# Side-chain preferences of a minibinder against a bacterial NYN domain protein

This site on a bacterial NYN domain-containing protein asks a binder to meet two kinds of chemistry at once. A largely nonpolar helical patch lies beside a stretch rich in arginine, aspartate and proline. A binder has to cover the nonpolar surface while accommodating closely spaced charges of both signs.

Target sequence: MSQRKTYLLVDGENIDATLGMNVLGRRPNPDERPRWDRITAFAAQVWGQDVVPLFFLNATSGQMPMPFVQALLAMGYRPIPLAGSATEKVVDIGIQRTLDALAERDGDVLLASHDGDFLPQIEALLGSDRKVGLLAFREFVNAKFAELGARGLETFDLEGDAAAFTTLLPRVRIIPLEEFDPVRYL

The starting design is a helical minibinder of 93 residues: PSNEEIERKFLSLFEGFFDQLRKALKEGDKQHADNTLSWMIGLFEVYLQKLKNPNAEEYLQRMEQIIRDLQSGKINYEQFRRKVRELLREAAQ

Predicted starting complex, target first:
């Protein structure tokens, strides 16, 4: 029998857009963008299991530069280049279909995205005996995802937990009340 | 595989990114150039891991500085390519 695996699904465009629009308020410099190889490493470490890492790409324009595919392969990813009509959210659809398929098989799921479109699929996965995690910028996680924490959804931070950045990002750390020491701030 | 074999394979991969970067810079496509550069950083980290290079963090910082020098105009594309190729070779020694 095959060992239990972690399925990592990466919505790279969503993460990059959130970094630029919400975290930085500007286009990221190259050294401020996520280290995608570190995200596969985190996925293996977090639950101590072998990883099937999928990287979803919007290839609707017909441009699929081979160097980027080769880099993903070198990082251990399975690239998933999807094409559709100009108005289709092909990456969202592809991830939703993959999550639906995963609901019918064994395995744990780590989703790297902020997109609320995945709520129904994530909720369905929590209805079974598996680990389900969200990897994101914690402060920009949809409140409905945060509510699923009561049902076992684990949330991990791209910077603090996955160490996906080498440049300190201009983020405000949320302080758990039980850790708050006002003297440190005076 | 030997460090020479790893270097040869990764140099070939970096040549693809050099071509993409040159095209983006020639076309004035800053978003494509920045995206290409960010992927080169990630690829370089994987290269250092396969080499089991004991100074990986120092080499990563040097790669990031070369990229910043390109973006600020301190070096041009040809100087950038030369410096990255030298860094790849140095890390494999």
């Amino acid at each position: 029998m095959s060992q239990r695996k972690t399925y990592l699904l990466v919505d790279g465009e969503n993460i990059d857009a959130t970094l630029g629009m919400n975290v930085l308020g500007r286009r990221p410099n190259p050294d401020e963008r996520p280290r995608w190889d570190r995200i596969t490493a985190f996925a293996a470490q977090v639950w101590g299991q072998d990883v099937v890492p999928l990287f979803f790409l919007n290839a609707t324009s017909g441009q699929m530069p081979m160097p980027f595919v080769q880099a993903l392969l070198a990082m251990g990813y399975r690239p998933i280049p999807l094409a559709g009509s100009a108005t289709e959210k092909v990456v969202d659809i592809g991830i939703q279909r993959t999550l639906d398929a995963l609901a019918e098989r064994d395995g744990d799921v780590l989703l790297a995205s902020h997109d609320g479109d995945f709520l129904p699929q994530i909720e369905a996965l929590l209805g079974s005996d598996r680990k389900v995690g969200l990897l994101a910028f914690r402060e920009f996680v949809n409140a409905k995802f945060a509510e699923l924490g009561a049902r076992g959804l684990e949330t991990f931070d791209l910077e603090g937990d996955a160490a996906a950045f080498t440049t300190l990002l201009p983020r405000v750390r949320i302080i758990p009340l039980e850790e708050f020491d006002p003297v440190r701030y005076l | 595989p030997s460090n020479e074999e790893i270097e040869r394979k990764f140099l070939s991969l970096f040549e693809g990114f050099f071509d993409q970067l040159r095209k983006a810079l020639k076309e004035g496509d800053k978003q494509h150039a920045d995206n290409t550069l960010s992927w080169m950083i990630g690829l370089f980290e994987v290269y250092l891991q396969k080499l089991k290079n004991p100074n990986a963090e120092e080499y990563l910082q040097r790669m990031e500085q070369i990229i910043r020098d390109l973006q600020s105009g301190k070096i041009n594309y040809e100087q950038f390519r030369r410096k990255v190729r030298e860094l790849l070779r140095e890390a494999a020694q």

All structures and outcomes here are computed predictions, and real binding may differ. Each candidate is made from the best design so far, the incumbent, and is compared with it. Substitutions carry forward only when a candidate becomes the incumbent.

1. F17V makes a far poorer predicted binder. In the starting design, Phe17 on the binder's first helix rests against target Pro67, Phe68 and Ala71. With valine there, the model finds no reliable placement for the binder, which suggests that a short, branched side chain cannot cover this nonpolar patch as the ring does.

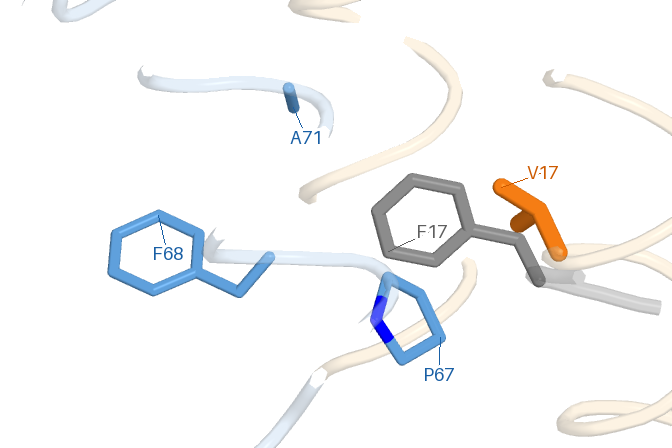
F17V with target Pro67, Phe68 and Ala71, showing the old side chain in gray, the new one in orange and target residues in blue. In every panel, a dashed line is a polar contact in that particular model; some don't hold up in repeat predictions, and the text doesn't count them.

2. F17L with D34E is strongly disfavored by the calculation. Besides removing the same ring, this candidate lengthens Asp34 on binder helix 2, which forms a salt bridge with target Arg27 and touches Pro30. The resulting complex is too uncertain to interpret. Loss of the ring could be enough, given candidate 1, but D34E is not tested alone.

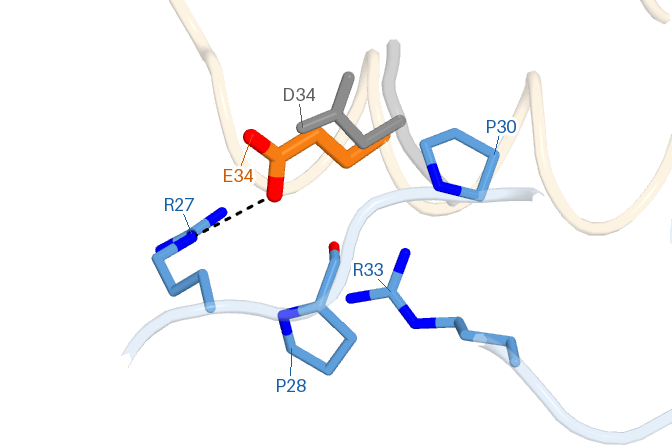
D34E beside target Arg27, Pro28, Pro30 and Arg33.

3. With W39F and E64K, predicted affinity is much lower. Trp39 on binder helix 2 spans target Trp36, Phe68, Ala71, Leu72 and Met75, whereas the smaller phenylalanine misses Trp36 and Met75. On binder helix 3, Lys64 keeps the hydrogen bond to target Thr166 but gives up glutamate's salt bridge to Arg35. Either loss could be responsible.

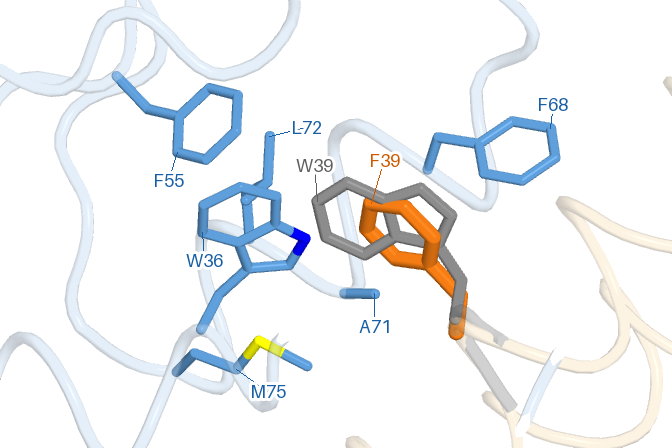
W39F among target Trp36, Phe55, Phe68, Ala71, Leu72 and Met75.

4. Q31D is favored by the calculation and becomes the incumbent. Gln31 on binder helix 2 only grazes target Arg27, while aspartate lies against it and forms a salt bridge. The new charge pair probably explains the gain, which comes despite a lost contact between binder Val46 and target Met75.

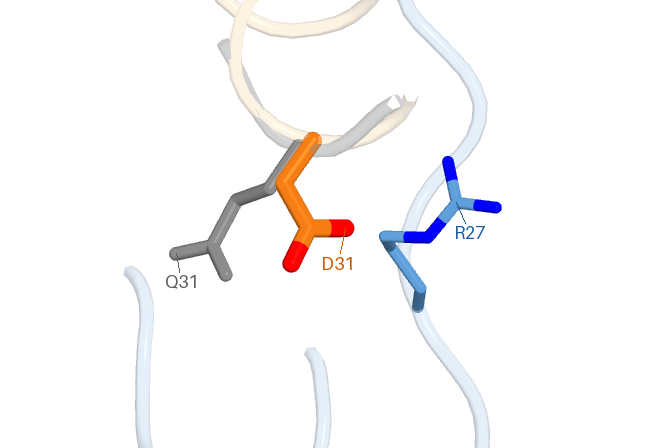
Q31D next to target Arg27.

5. D31E plus K50I is far less likely to bind, by the model. On binder helix 2, the incumbent's Asp31 pairs with target Arg27, and its Lys50 hardly reaches target Ala74. Glutamate keeps the charge but adds length, while isoleucine removes a charge. No dependable complex emerges, so the contacts cannot show which matters.

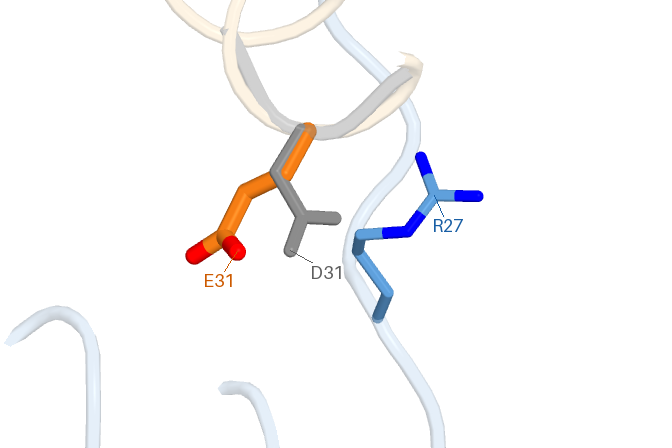
D31E near target Arg27, with the candidate laid onto the incumbent's pose.

6. N35W and S38E together give much lower predicted affinity. On the incumbent's helix 2, Asn35 hydrogen-bonds to target Arg33, and Ser38 fits against target Pro30 and Arg33. The candidate has no clear binding position. Both replacements are larger, so crowding against the target is plausible, though it cannot be assigned to either.

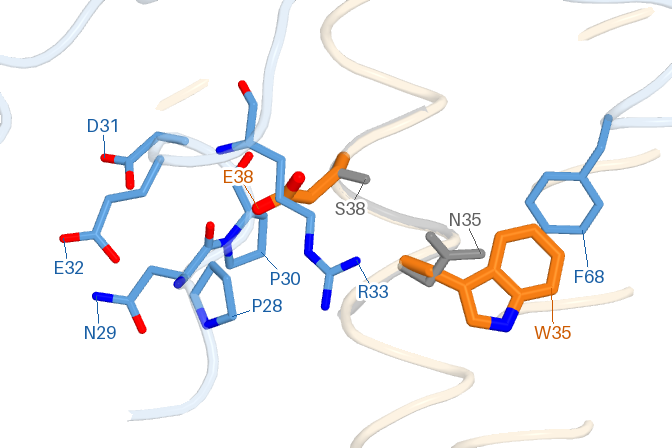
N35W and S38E overlaid on the incumbent's pose, near target Pro30, Arg33 and Phe68.

7. N35E yields a poorer predicted binder. Binder Asn35's hydrogen bond to target Arg33 disappears, and glutamate only brushes target Arg33 and Phe68. A new hydrogen bond from binder Ser38 to the backbone of target Pro30 does not compensate. An acid near an arginine seems to offer little here when no salt bridge forms.

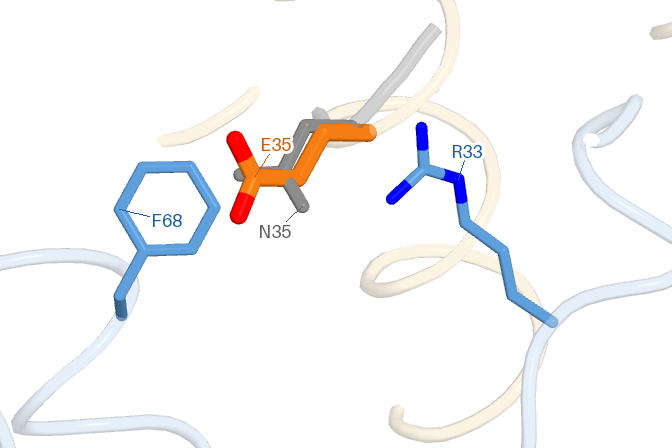
N35E with target Arg33 and Phe68.

8. For N35Y with Q71T, predicted affinity is higher, and both pass into the new incumbent. Binder Tyr35 lies against target Arg33 and Phe68, and binder His32 also gains contact with that phenylalanine. On binder helix 3, Thr71 largely loses glutamine's contact with target Pro30. An aromatic ring suits both arginine and phenylalanine neighbors, making tyrosine the likelier contributor, but neither substitution is isolated.

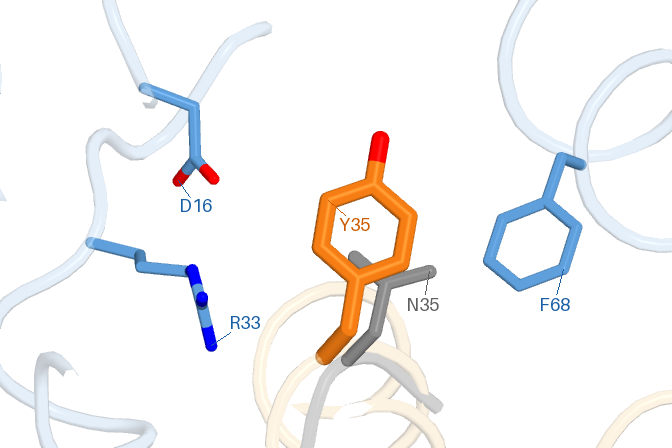
N35Y with target Asp16, Arg33 and Phe68.

9. The calculation strongly disfavors I41D with E45Y, both on binder helix 2. Ile41 covers target Pro30, Asp31 and Arg35, while aspartate keeps only Arg35, now in a salt bridge. Binder Tyr45 touches target Asp37 but forfeits glutamate's salt bridge to target Arg38. Apparently the new charge pair, and the removal of an acid beside Asp37, cannot repay those losses.

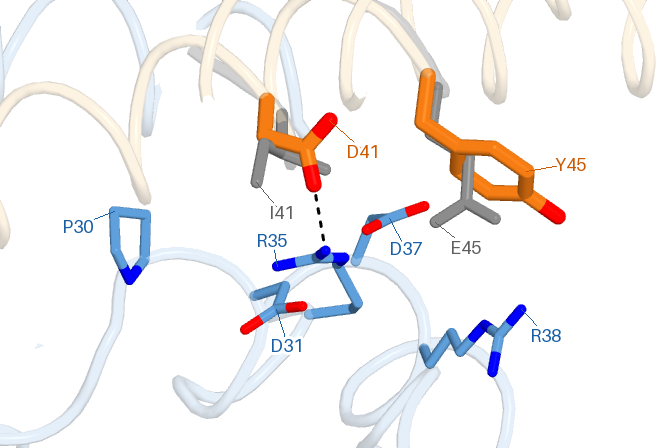
I41D and E45Y with target Pro30, Asp31, Arg35, Asp37 and Arg38.

10. I41K with E45P is a much poorer predicted binder. The model cannot settle on a complex, so any explanation rests on the old contacts. Lysine brings positive charge to where binder Ile41 meets target Arg35. Proline removes the acid that pairs with target Arg38 and may also distort the binder's helix.

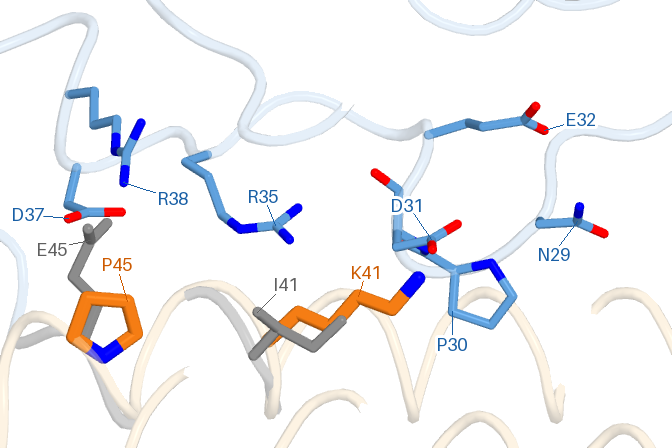
I41K and E45P placed on the incumbent's pose, near target Pro30, Arg35, Asp37 and Arg38.

11. G16K and K30R leave the design less likely to bind, by the model. On binder helix 1, Lys16 improves on glycine's marginal contact with target Pro67 and hydrogen-bonds to target Gln70, but binder Gln20 loses touch with Pro67. On helix 2, Arg30 keeps a positive charge beside target Arg27, as lysine does. These mixed changes do not clearly explain the decline.

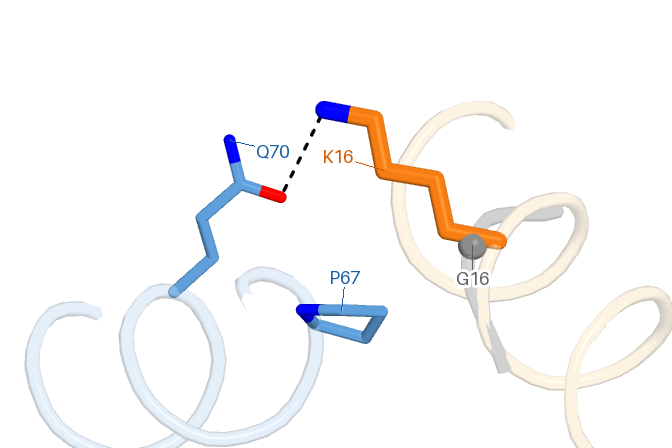
G16K beside target Pro67 and Gln70.

12. Predicted affinity is far lower with S38E and I41K. Binder Ser38 and Ile41 both rest on target Pro30, and they also reach target Arg33 and Arg35, respectively. The candidate's placement is unreliable. Long, charged side chains may fit badly around the proline, where they would have to shed water.

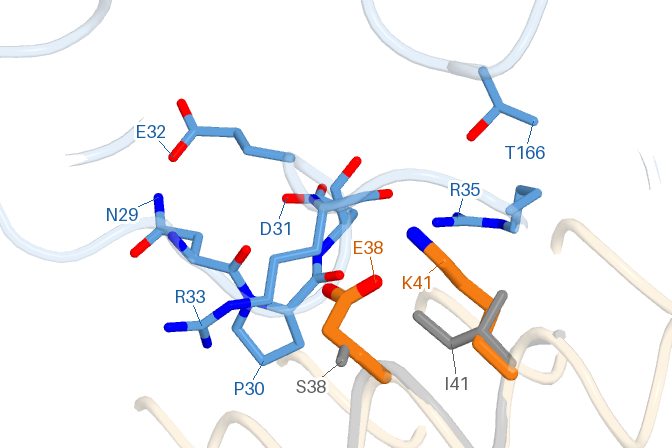
S38E and I41K superimposed on the incumbent's pose, with target Pro30, Asp31, Arg33 and Arg35.

13. D34L combined with V46A is heavily disfavored by the calculation. Binder Leu34 touches target Arg27 and Pro30 but cannot make aspartate's salt bridge. Farther along helix 2, alanine scarcely reaches target Asp37 and Met75, both of which valine contacts. Lost charge pairing and thinner packing may each contribute.

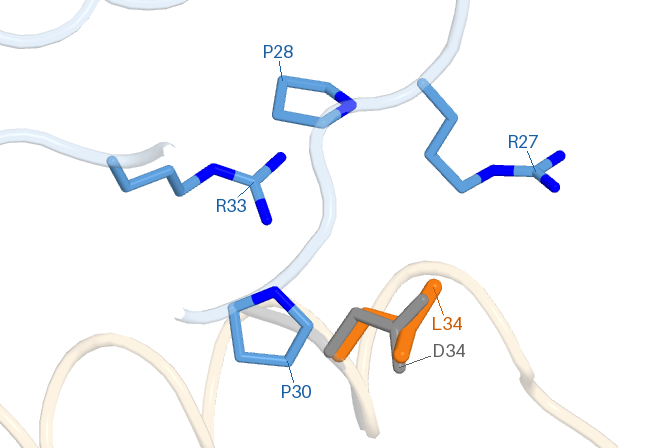
D34L with target Arg27, Pro28, Pro30 and Arg33.

14. F17I with L60K is much less likely to bind, by the model. Binder Ile17 retains only a faint contact with target Pro67 and none with Phe68 or Ala71. On binder helix 3, the peripheral Leu60 becomes a positive charge near target Arg38, and the salt bridge from binder Arg68 to target Asp31 is lost. The result fits a need for Phe17, though repulsion may add to it.

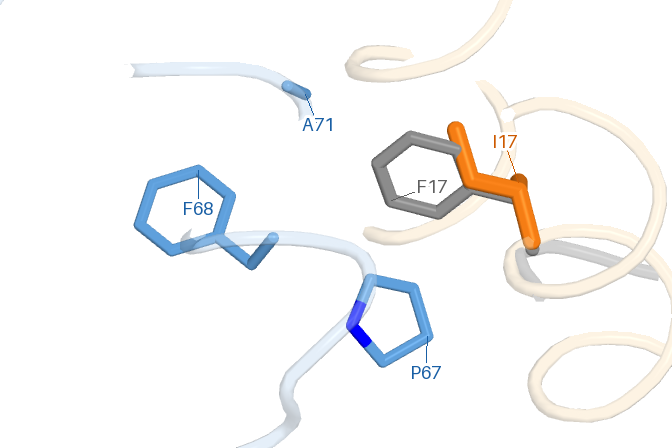
F17I with target Pro67, Phe68 and Ala71.

15. S38N and I41V produce a far poorer predicted binder. Both are modest changes to binder residues that meet target Pro30: asparagine is bulkier than serine, and valine is a carbon shorter than isoleucine. Even so, no convincing complex is found, which hints that the fit here is exacting at one position or both.

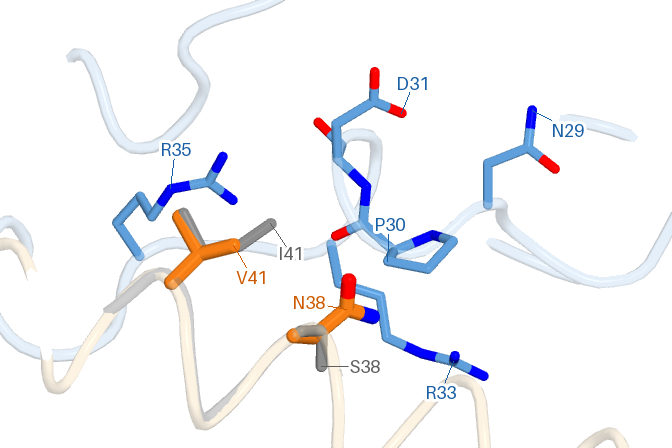
S38N and I41V laid onto the incumbent's pose, near target Pro30, Asp31, Arg33 and Arg35.

16. Q20E with I67V is a better predicted binder and takes over as the incumbent. On binder helix 1, position 20 shifts its contact from target Pro67 to Phe68, while on helix 3 Val67 keeps isoleucine's contact with target Pro30. Binder Gln49 gains a hydrogen bond to target Asp37, and binder Thr71 settles against Pro30. A subtle reseating may explain the gain, but neither substitution can be credited alone.

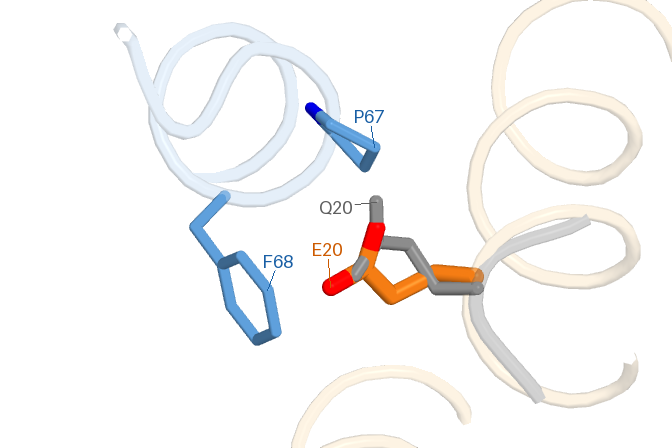
Q20E beside target Pro67 and Phe68.

17. D34V lowers predicted affinity. In this incumbent, binder Asp34 touches target Pro30 without its earlier salt bridge, whereas valine reaches target Arg27, Asn29 and Pro30. The added contacts do not explain the decline. One possibility is that negative charge helps near this arginine-rich loop even without direct pairing.

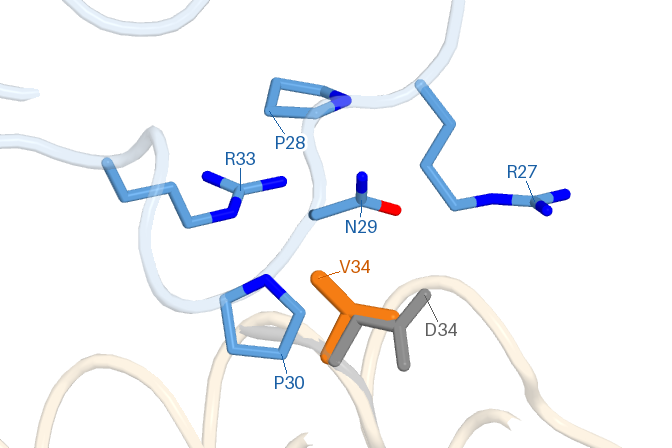
D34V with target Arg27, Asn29, Pro30 and Arg33.

18. E20L with S38M is sharply disfavored by the calculation. Binder Leu20 extends its contact from target Phe68 to Pro65 and Pro67, but binder Met38 loses serine's contact with target Pro30. Binder Asp31, Tyr35 and Trp39 also lose packing against target Arg27, Arg33 and Ala71, respectively. Methionine may be pushing helix 2 out of place, although the pairing leaves this unproven.

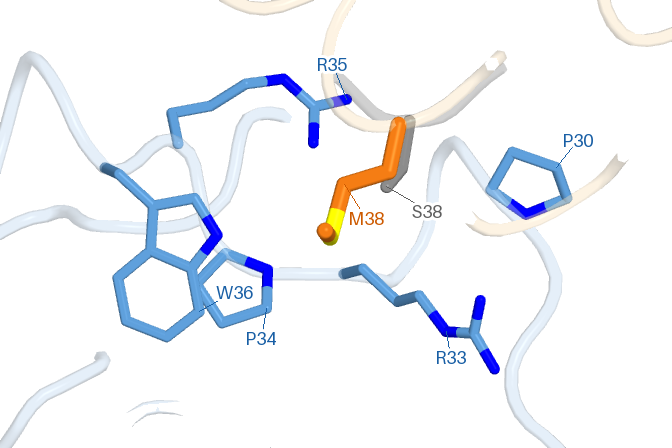
S38M with target Pro30, Arg33, Arg35 and Trp36.

The best design overall is candidate 16, which carries Q20E, Q31D, N35Y, I67V and Q71T. Its predicted affinity is far higher than that of the start, and its interface is modelled with confidence.

Final sequence: PSNEEIERKFLSLFEGFFDELRKALKEGDKDHADYTLSWMIGLFEVYLQKLKNPNAEEYLQRMEQIVRDLTSGKINYEQFRRKVRELLREAAQ

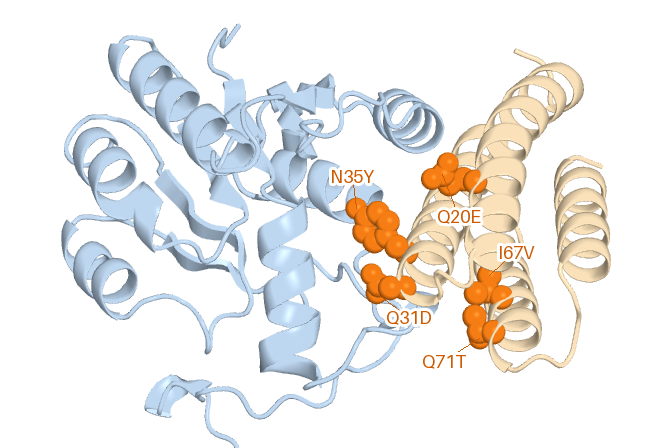
The whole final complex, with the target in pale blue, the binder in pale orange and side chains that differ from the start as orange spheres.

Over the target's nonpolar patch, the predictions favor large aromatic side chains. Binder Phe17 covers target Pro67, Phe68 and Ala71, and every candidate with an aliphatic replacement fares much worse. Binder Trp39 reaches across the patch to target Trp36 and Met75, though its replacement is tested only in a pair. Binder Tyr35 links target Phe68 to Arg33, at a position where glutamate is disfavored.

Around target Pro30, the favored arrangement is a small serine at binder position 38 and a nonpolar isoleucine at 41. Enlarging the first, or shortening or charging the second, is best avoided, with the caveat that all such candidates carry two substitutions.

Toward the target's arginines, the predictions favor well-placed acids. Binder Asp31, which pairs with target Arg27 and finally also Arg33, has direct support, as does keeping binder Asp34 in preference to valine. The best design also retains salt bridges from binder Glu45 to target Arg38, binder Glu64 to target Arg35, and binder Arg68 to target Asp31. Candidates that add lysine near these arginines, put proline in helix 2 or trade these acids for hydrophobic side chains are all disfavored, even where they gain contacts.